# Side-chain swaps in a nanobody against a PadR domain

The target is the transcription regulator PadR N-terminal domain-containing protein from Brevibacterium aurantiacum.

Target sequence: MAPRRPNEDEEWLDARIESWVETYKKSMLTPAILALIAEHQPAGIATITDALTQRTGWQITERGLYRNVKRLQDSGFIANTDVNAPRTGAKRKELSLTKIGKEFLAGITDNFIELPDK

Starting nanobody, numbered sequentially along the chain: QVQLQESGGGLVQAGGSLRLSCAASGSISNIHSEGWYRQAPGKQRELVAHSILGLLIKYADSVKGRFTISRDNAKNTVYLQMNSLKPEDTAVYYCNAADLRGFLRGDGYWGQGTQVTVSS

Computed backbone of the complex, before any changes:
């Protein structure tokens, strides 16, 4: 049996790391979206999408972001409001955190950030 | 090699303000997390402020409402705005920063510290 080449082990490990990093990024979408809404509210989904990309450099489709926002709305963490453009009357959805959404974000933040031992 | 350099410390009267800066040199291209810690003589180092993505921010209770952590992505620099300073804020202040991999491993980079002295 031929020995494995060192770069094959490195490629395998790199793939495992990247898979884990993508899982981390997906799990972080919830607090990141809530925090961006808290910062920019009242804000449309395009504003939140642009802010997420600018702050993180993460590649997320607008469709992917929309699904996450909808799930958070359905769970009661995000409210939206129909707002009419002043001159055209066209309706737009503007996002804000509910009271429970603010508490959820704070709870995640308080339990996620821990002091390093050094 | 990545290095962090703090600046902006000094002597200030109680009630005054200081702004600390922490500039990253080397190849840390995207700061994922940053923090400020302080250590007074004879005491353990304590958290002052910590931020993930510049969005998930935690402050020590003793500084909440008076200190603000922020960053300038273009300059790869982290700031601590310190207002309404008190003599008990006297300490050496250290910055910590990490990219995503460093944050996940618990391996950040540390600065050498800058002295803040608040006289009554």
């Amino acid at each position: 049996m031929a020995p494995r080449r060192p770069n094959e082990d490195e490629e395998w490990l790199d793939a495992r790391i990247e898979s884990w990093v993508e899982t981390y990024k997906k799990s972080m979408l919830t607090p990141a979206i809530l925090a961006l809404i808290a910062e920019h509210q009242p804000a449309g989904i395009a504003t939140i999408t642009d802010a997420l990309t600018q702050r993180t450099g993460w590649q997320i489709t607008e469709r992917g972001l929309y699904r996450n926002v909808k799930r958070l709305q359905d769970s009661g963490f995000i409210a939206n409001t129909d707002v009419n453009a002043p001159r055209t009357g066209a309706k737009r959805k503007e996002l804000s955190l509910t009271k429970i959404g603010k508490e959820f974000l704070a709870g995640i933040t308080d339990n996620f950030i821990e002091l390093p031992d050094k | 090699q990545v290095q962090l350099q703090e600046s902006g410390g000094g002597l200030v009267q109680a009630g005054g303000s200081l702004r600390l800066s922490c500039a990253a040199s080397g190849s840390i291209s995207n700061i994922h997390s940053e923090g400020w810690y302080r250590q007074a003589p004879g005491k353990q180092r304590e958290l002052v402020a910590h931020s993930i993505l510049g969005l998930l921010i935690k402050y020590a209770d003793s500084v909440k409402g008076r200190f603000t952590i922020s960053r300038d992505n273009a300059k790869n620099t982290v700031y601590l705005q310190m207002n309404s300073l008190k003599p008990e804020d006297t300490a050496v202040y250290y910055c910590n920063a990490a990219d995503l991999r460093g944050f996940l491993r618990g391996d950040g980079y540390w600065g050498q510290g800058t002295q803040v002295t608040v006289s009554s």

All structures and outcomes below were predicted computationally, and none was tested by experiment.

## Trial 1: S33T/R101N/F103Y

S33T in CDR1, with R101N and F103Y in CDR3, ranked better than the start and became the current lead. Position 33 made no lasting contact with either side chain, and position 101 went from grazing the target's I17 to grazing its V21. The ring at 103 stayed against target Y24 but left F112. These contacts did not explain the gain, and no single swap could be credited.

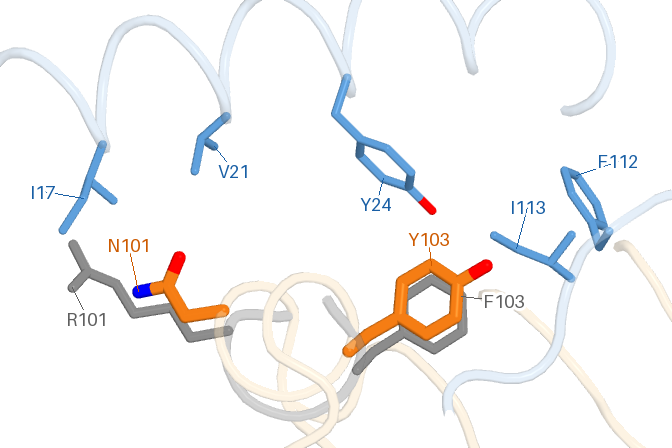
F103Y and R101N near target I17, V21, Y24 and F112, with old side chains in gray, new ones in orange and target residues in blue. Only one of the repeated predictions is pictured each time, with dashes for its possible hydrogen bonds; the text counts only contacts that most of the models share.

## Trial 2: Y103F/L104W

The CDR3 pair Y103F/L104W was predicted to be neutral and was not kept. The ring at 103 added target L115 to its contact with Y24, while tryptophan at 104 spread from Y24 onto W20 and V21. The helix evidently had room for a larger side chain, although the two swaps may have offset each other.

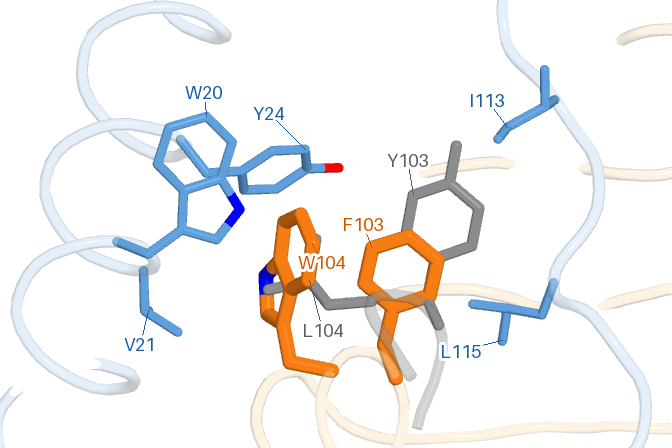
Y103F and L104W beside target W20, V21, Y24 and L115.

## Trial 3: L56H/D107K

L56H in CDR2 with D107K in CDR3 ranked far worse, and the nanobody could no longer be placed reliably. Its L56 had rested against target P31 and F112, and its D107 had formed a salt bridge with target K118. A polar ring on a nonpolar patch, or a lysine facing another lysine, could each have been responsible.

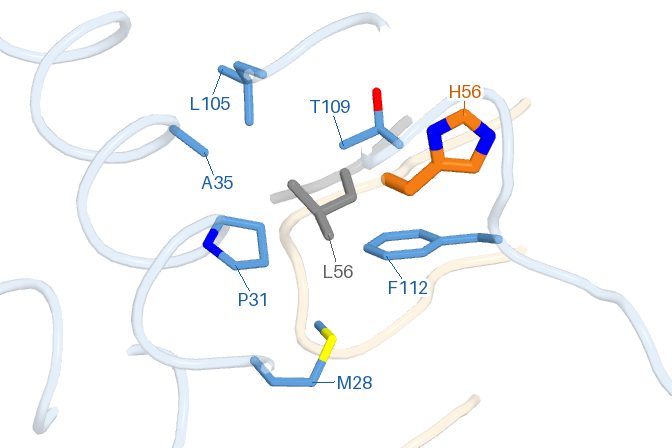
L56H among target M28, P31, T109 and F112.

## Trial 4: L100I/R105P

Predicted affinity decreased sharply with L100I/R105P, both in CDR3, and the binding mode became uncertain. The binder's L100 had lain against target Y24, whereas its R105 only brushed I17. Isoleucine branches closer to the backbone than leucine, and proline restricts the backbone itself, so either may have distorted the loop.

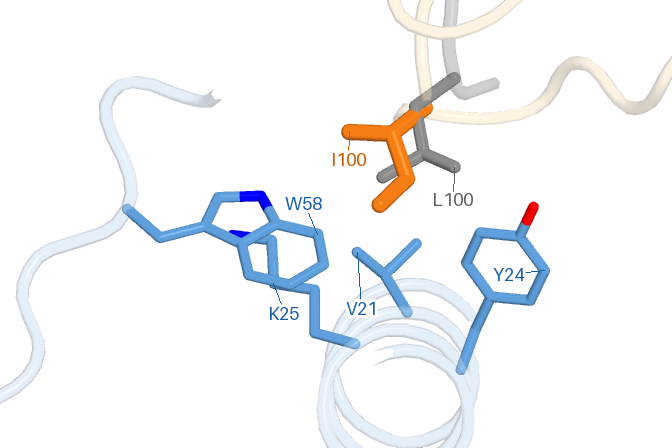
L100I near target V21, Y24 and K25.

## Trial 5: G106W

G106W in CDR3 was predicted to be beneficial and joined the current lead. Glycine had only skimmed target P116 and K118, but tryptophan settled against P116, a common pairing of an aromatic face with a proline ring. Elsewhere, binder T33 met target L115, Y37 hydrogen-bonded to the L115 backbone, and K58 formed a salt bridge with target E114. The swap probably helped seat the target's C-terminal tail along the nanobody.

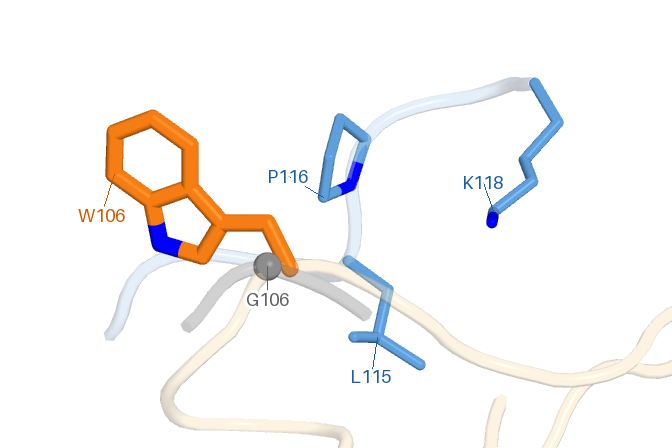
G106W next to target L115, P116 and K118.

## Trial 6: L55I

The CDR2 swap L55I ranked worse than the current lead. Both isomers touched A35, L36 and R55 on the target's helices, while binder Y37 traded its hydrogen bond to the L115 backbone for one to E114. The contacts offered no clear cause, though isoleucine's branching may have fitted the surface less closely.

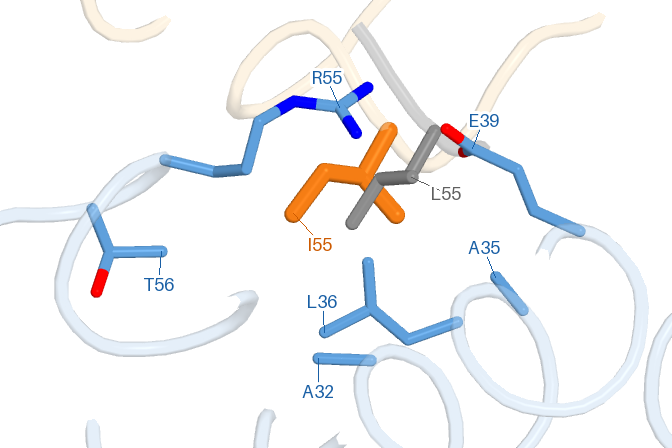
L55I facing target A35, L36 and R55.

## Trial 7: L55F/L104S

L55F in CDR2 with L104S in CDR3 was expected to hurt badly, and no dependable complex emerged. Phenylalanine may have crowded the site at target A35, L36 and R55. Serine, small and polar, could hardly have replaced leucine against target W20 and Y24. Their separate costs remained unknown.

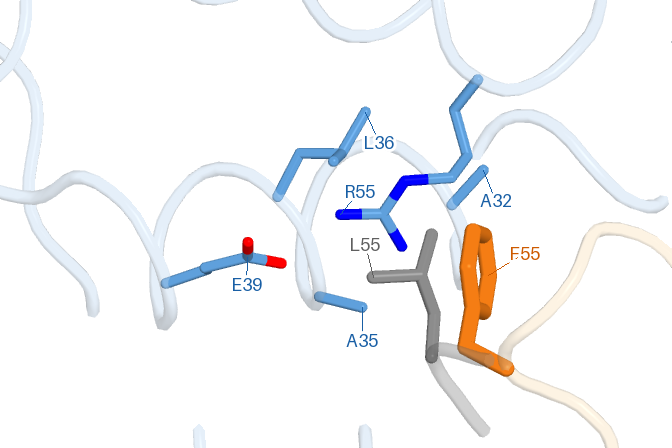
L55F beside target A32, A35, L36 and R55.

## Trial 8: Y103F

On its own, Y103F in CDR3 decreased predicted affinity. In the current lead, the tyrosine contacted target I113 and L115 and hydrogen-bonded to the I113 backbone. Phenylalanine lay against Y24 and L115 but had no hydroxyl to make that bond. This suggested that the hydroxyl helped anchor the tail, and that tyrosine may have contributed to the gain in trial 1.

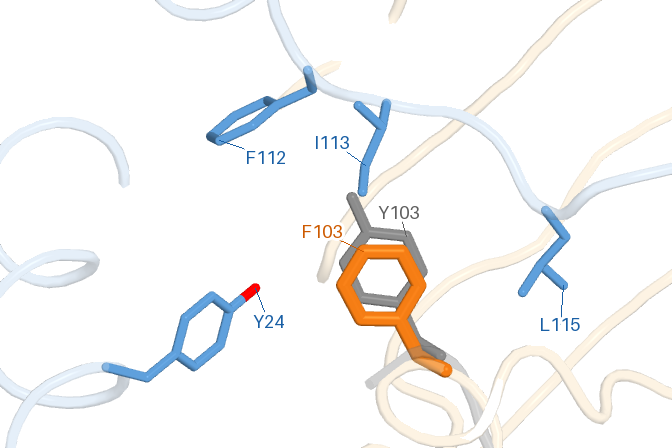
Y103F among target Y24, I113 and L115.

## Trial 9: T33N/L55T/Y103I

T33N/L55T/Y103I, with one swap in each CDR, ranked far worse and left the nanobody's position unresolved. Asparagine made the side chain against target L115 more polar, threonine shortened the one against A35, L36 and R55, and isoleucine removed the ring and hydroxyl that had engaged I113. Any of these could have mattered.

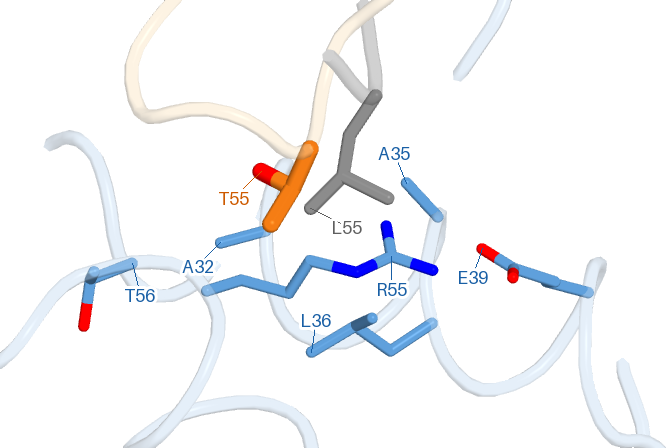
L55T near target A35, L36 and R55.

## Trial 10: L56D

L56D in CDR2 was predicted to be strongly deleterious, with no trustworthy binding mode. The leucine had nestled against target P31, T109 and F112. Aspartate would have had to shed water there without a positive partner, a likely reason for the loss.

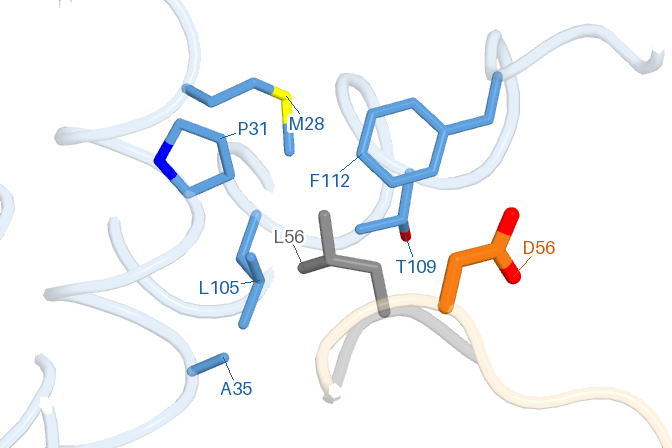
L56D surrounded by target P31, T109 and F112.

## Trial 11: Y103E

With Y103E in CDR3, predicted affinity fell steeply and the docking became unreliable. Glutamate offered no ring to cover target I113 and L115, and its carboxylate could not donate a hydrogen bond as the tyrosine hydroxyl could. A charge probably suited these hydrophobic neighbours poorly.

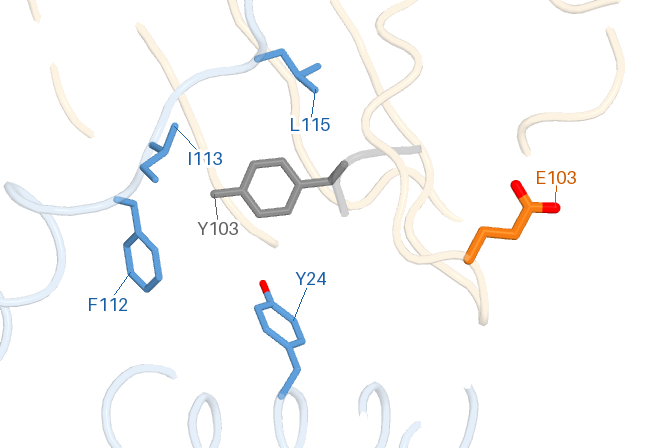
Y103E laid onto the earlier design's pose, near target Y24, I113 and L115.

## Trial 12: Y103H

Y103H, at the same CDR3 position, also ranked far worse and gave no well-defined complex. Histidine is aromatic and can form hydrogen bonds, but it is shorter and more polar than tyrosine. It may have neither reached the target's I113 backbone nor covered L115. Phenylalanine's milder penalty suggested that a large nonpolar ring mattered more than the hydroxyl.

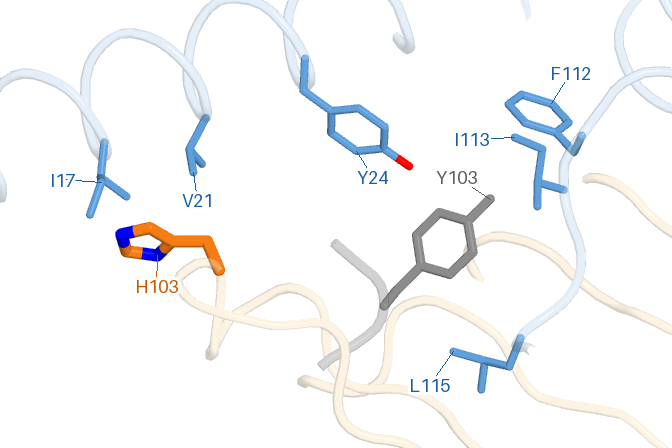
Y103H laid onto the earlier design's pose, beside target Y24, F112, I113 and L115.

## Trial 13: L56M/L104Q

L56M in CDR2 with L104Q in CDR3 was expected to hurt severely, and the nanobody's placement was again in doubt. Methionine kept a nonpolar, though more flexible, side chain for target P31, T109 and F112. Glutamine put a polar amide where leucine had met target W20 and Y24. The latter was chemically the larger change, but neither was tried alone.

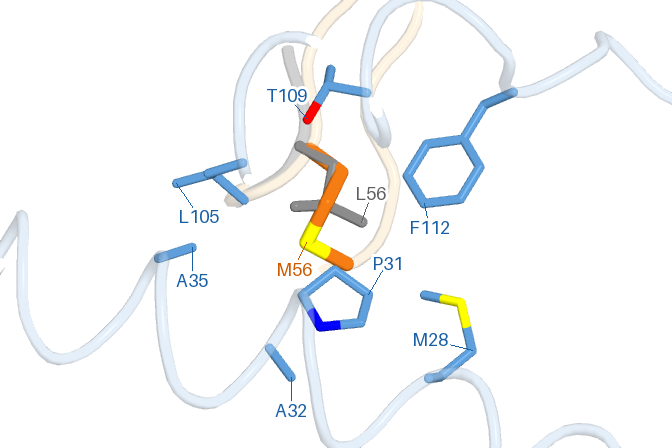
L56M near target P31, T109 and F112.

## Trial 14: N101R/R105F

N101R/R105F in CDR3 increased predicted affinity greatly, and the variant became the current lead. Neither old side chain had held a lasting contact. The restored arginine at 101 formed a salt bridge with target E18, and phenylalanine at 105 lay across I17, W20 and V21. Binder L104 also reached V21, and Y37 moved its hydrogen bond from the target's L115 backbone to E114.

The pair plausibly matched both features of this helix, a hydrophobic face and an adjacent acid, though the credit could not be divided. In the starting design, R101 had only grazed target I17, so its role appeared to depend on its surroundings.

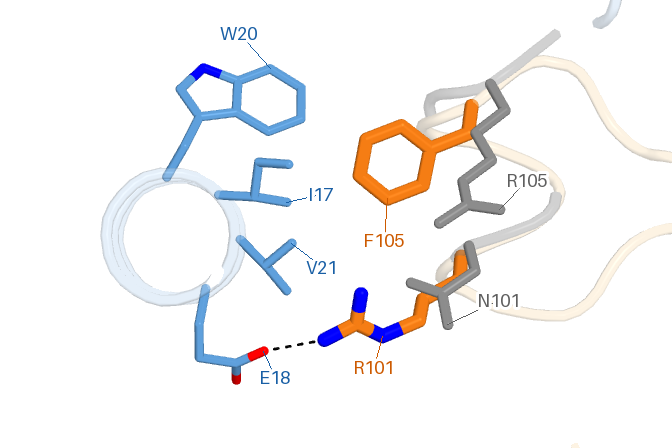
N101R and R105F along target I17, E18, W20 and V21.

## Trial 15: K58L/N96Y

K58L in CDR2 with N96Y in CDR3 ranked far worse, with no credible arrangement of the two chains. The binder's K58 had touched target D110 and paired with the charge of E114, a salt bridge that leucine could not make. Its N96 had lain against target L115, where tyrosine may have been too bulky. Either swap could have dislodged the tail.

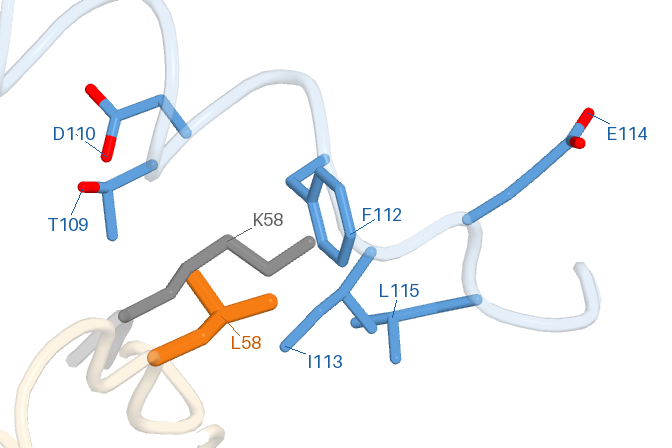
K58L near target D110 and E114.

## Trial 16: L56F

L56F in CDR2 was predicted to be deleterious. Phenylalanine kept leucine's contacts with target P31 and F112 and added A35 and T109, but the nanobody shifted. In its framework, Y37 and L47 left target E114 for residues farther along the tail, and R45 lost its salt bridge with D117. The larger ring seemed to fit only by disturbing the rest of the interface.

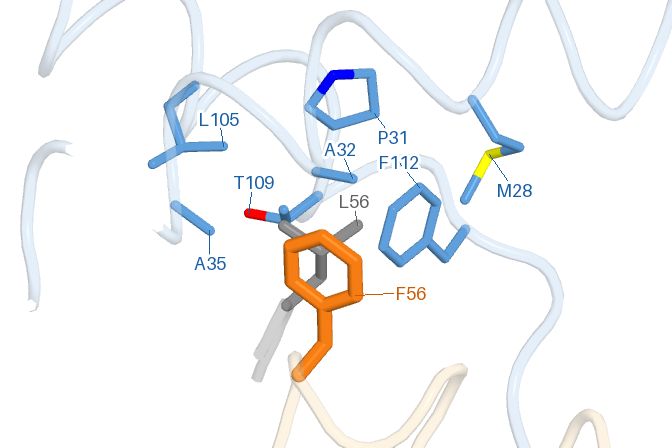
L56F among target P31, A35, T109 and F112.

## Trial 17: L100A/L104Y

The CDR3 pair L100A/L104Y ranked far worse. Alanine at 100 lost leucine's contacts with target Y24 and K25, and tyrosine at 104 kept W20 and Y24 but lost V21. The binder's R101 also lost its salt bridge with E18, and its F105 left I17. Despite new contacts with target M28 and I113, the loop's hold on the helix apparently loosened. Tryptophan had been accommodated at 104 in trial 2, which pointed tentatively to the alanine.

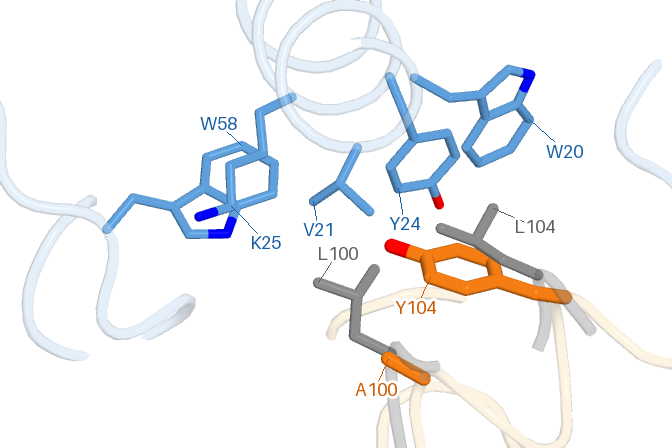
L100A and L104Y beside target W20, V21, Y24 and K25.

## Trial 18: L55I

L55I in CDR2, now made on the newer lead, decreased predicted affinity sharply. Isoleucine kept target L36 and R55 but touched A32 instead of A35. Binder R45 and K58 lost their salt bridges with target D117 and E114, and L100 left K25. As in trial 6, branching may have spoiled the local fit, this time with wider consequences.

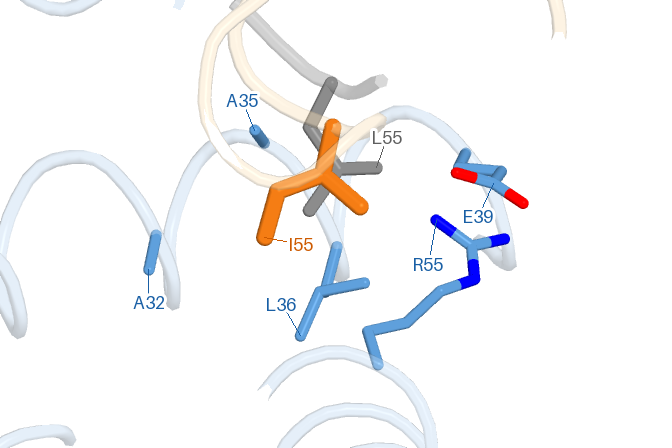
L55I against target A32, L36 and R55.

## The final design

The best design was the lead from trial 14, which ranked far better than the start and had a moderately confident predicted interface. It carried S33T/F103Y/R105F/G106W, with position 101 returned to arginine.

Final sequence: QVQLQESGGGLVQAGGSLRLSCAASGSISNIHTEGWYRQAPGKQRELVAHSILGLLIKYADSVKGRFTISRDNAKNTVYLQMNSLKPEDTAVYYCNAADLRGYLFWDGYWGQGTQVTVSS

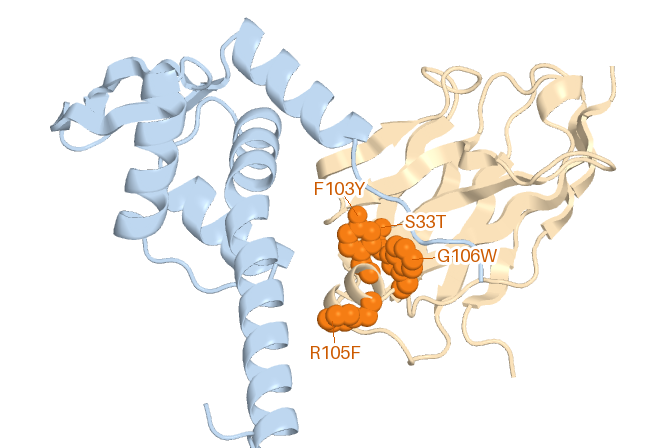
The whole final complex, with the target in pale blue, the binder in pale orange and side chains that differ from the start as orange spheres.

## What this target wants from a binder

On the target helix bearing I17, W20, V21 and Y24, the predictions favored hydrophobic CDR3 side chains: leucine at 100 and 104 and phenylalanine at 105, with arginine at 101 opposite target E18. Binder H32 kept its hydrogen bond to Y24. Variants with small or polar residues at 104, or alanine at 100, fared poorly, though always alongside another swap.

In CDR2, the predictions favored leucine both at 55, against target A35, L36 and R55, and at 56, against P31 and F112. Even isoleucine at 55 or phenylalanine at 56 ranked worse, and aspartate at 56 far worse.

Along the target's tail, they favored tyrosine at 103 for the I113 backbone and tryptophan at 106 for P116, with binder K58 and R45 pairing with target E114 and D117. The changes to avoid were charges on hydrophobic patches, smaller or more polar replacements for Y103, and bulk that added local contacts while displacing the rest of the nanobody.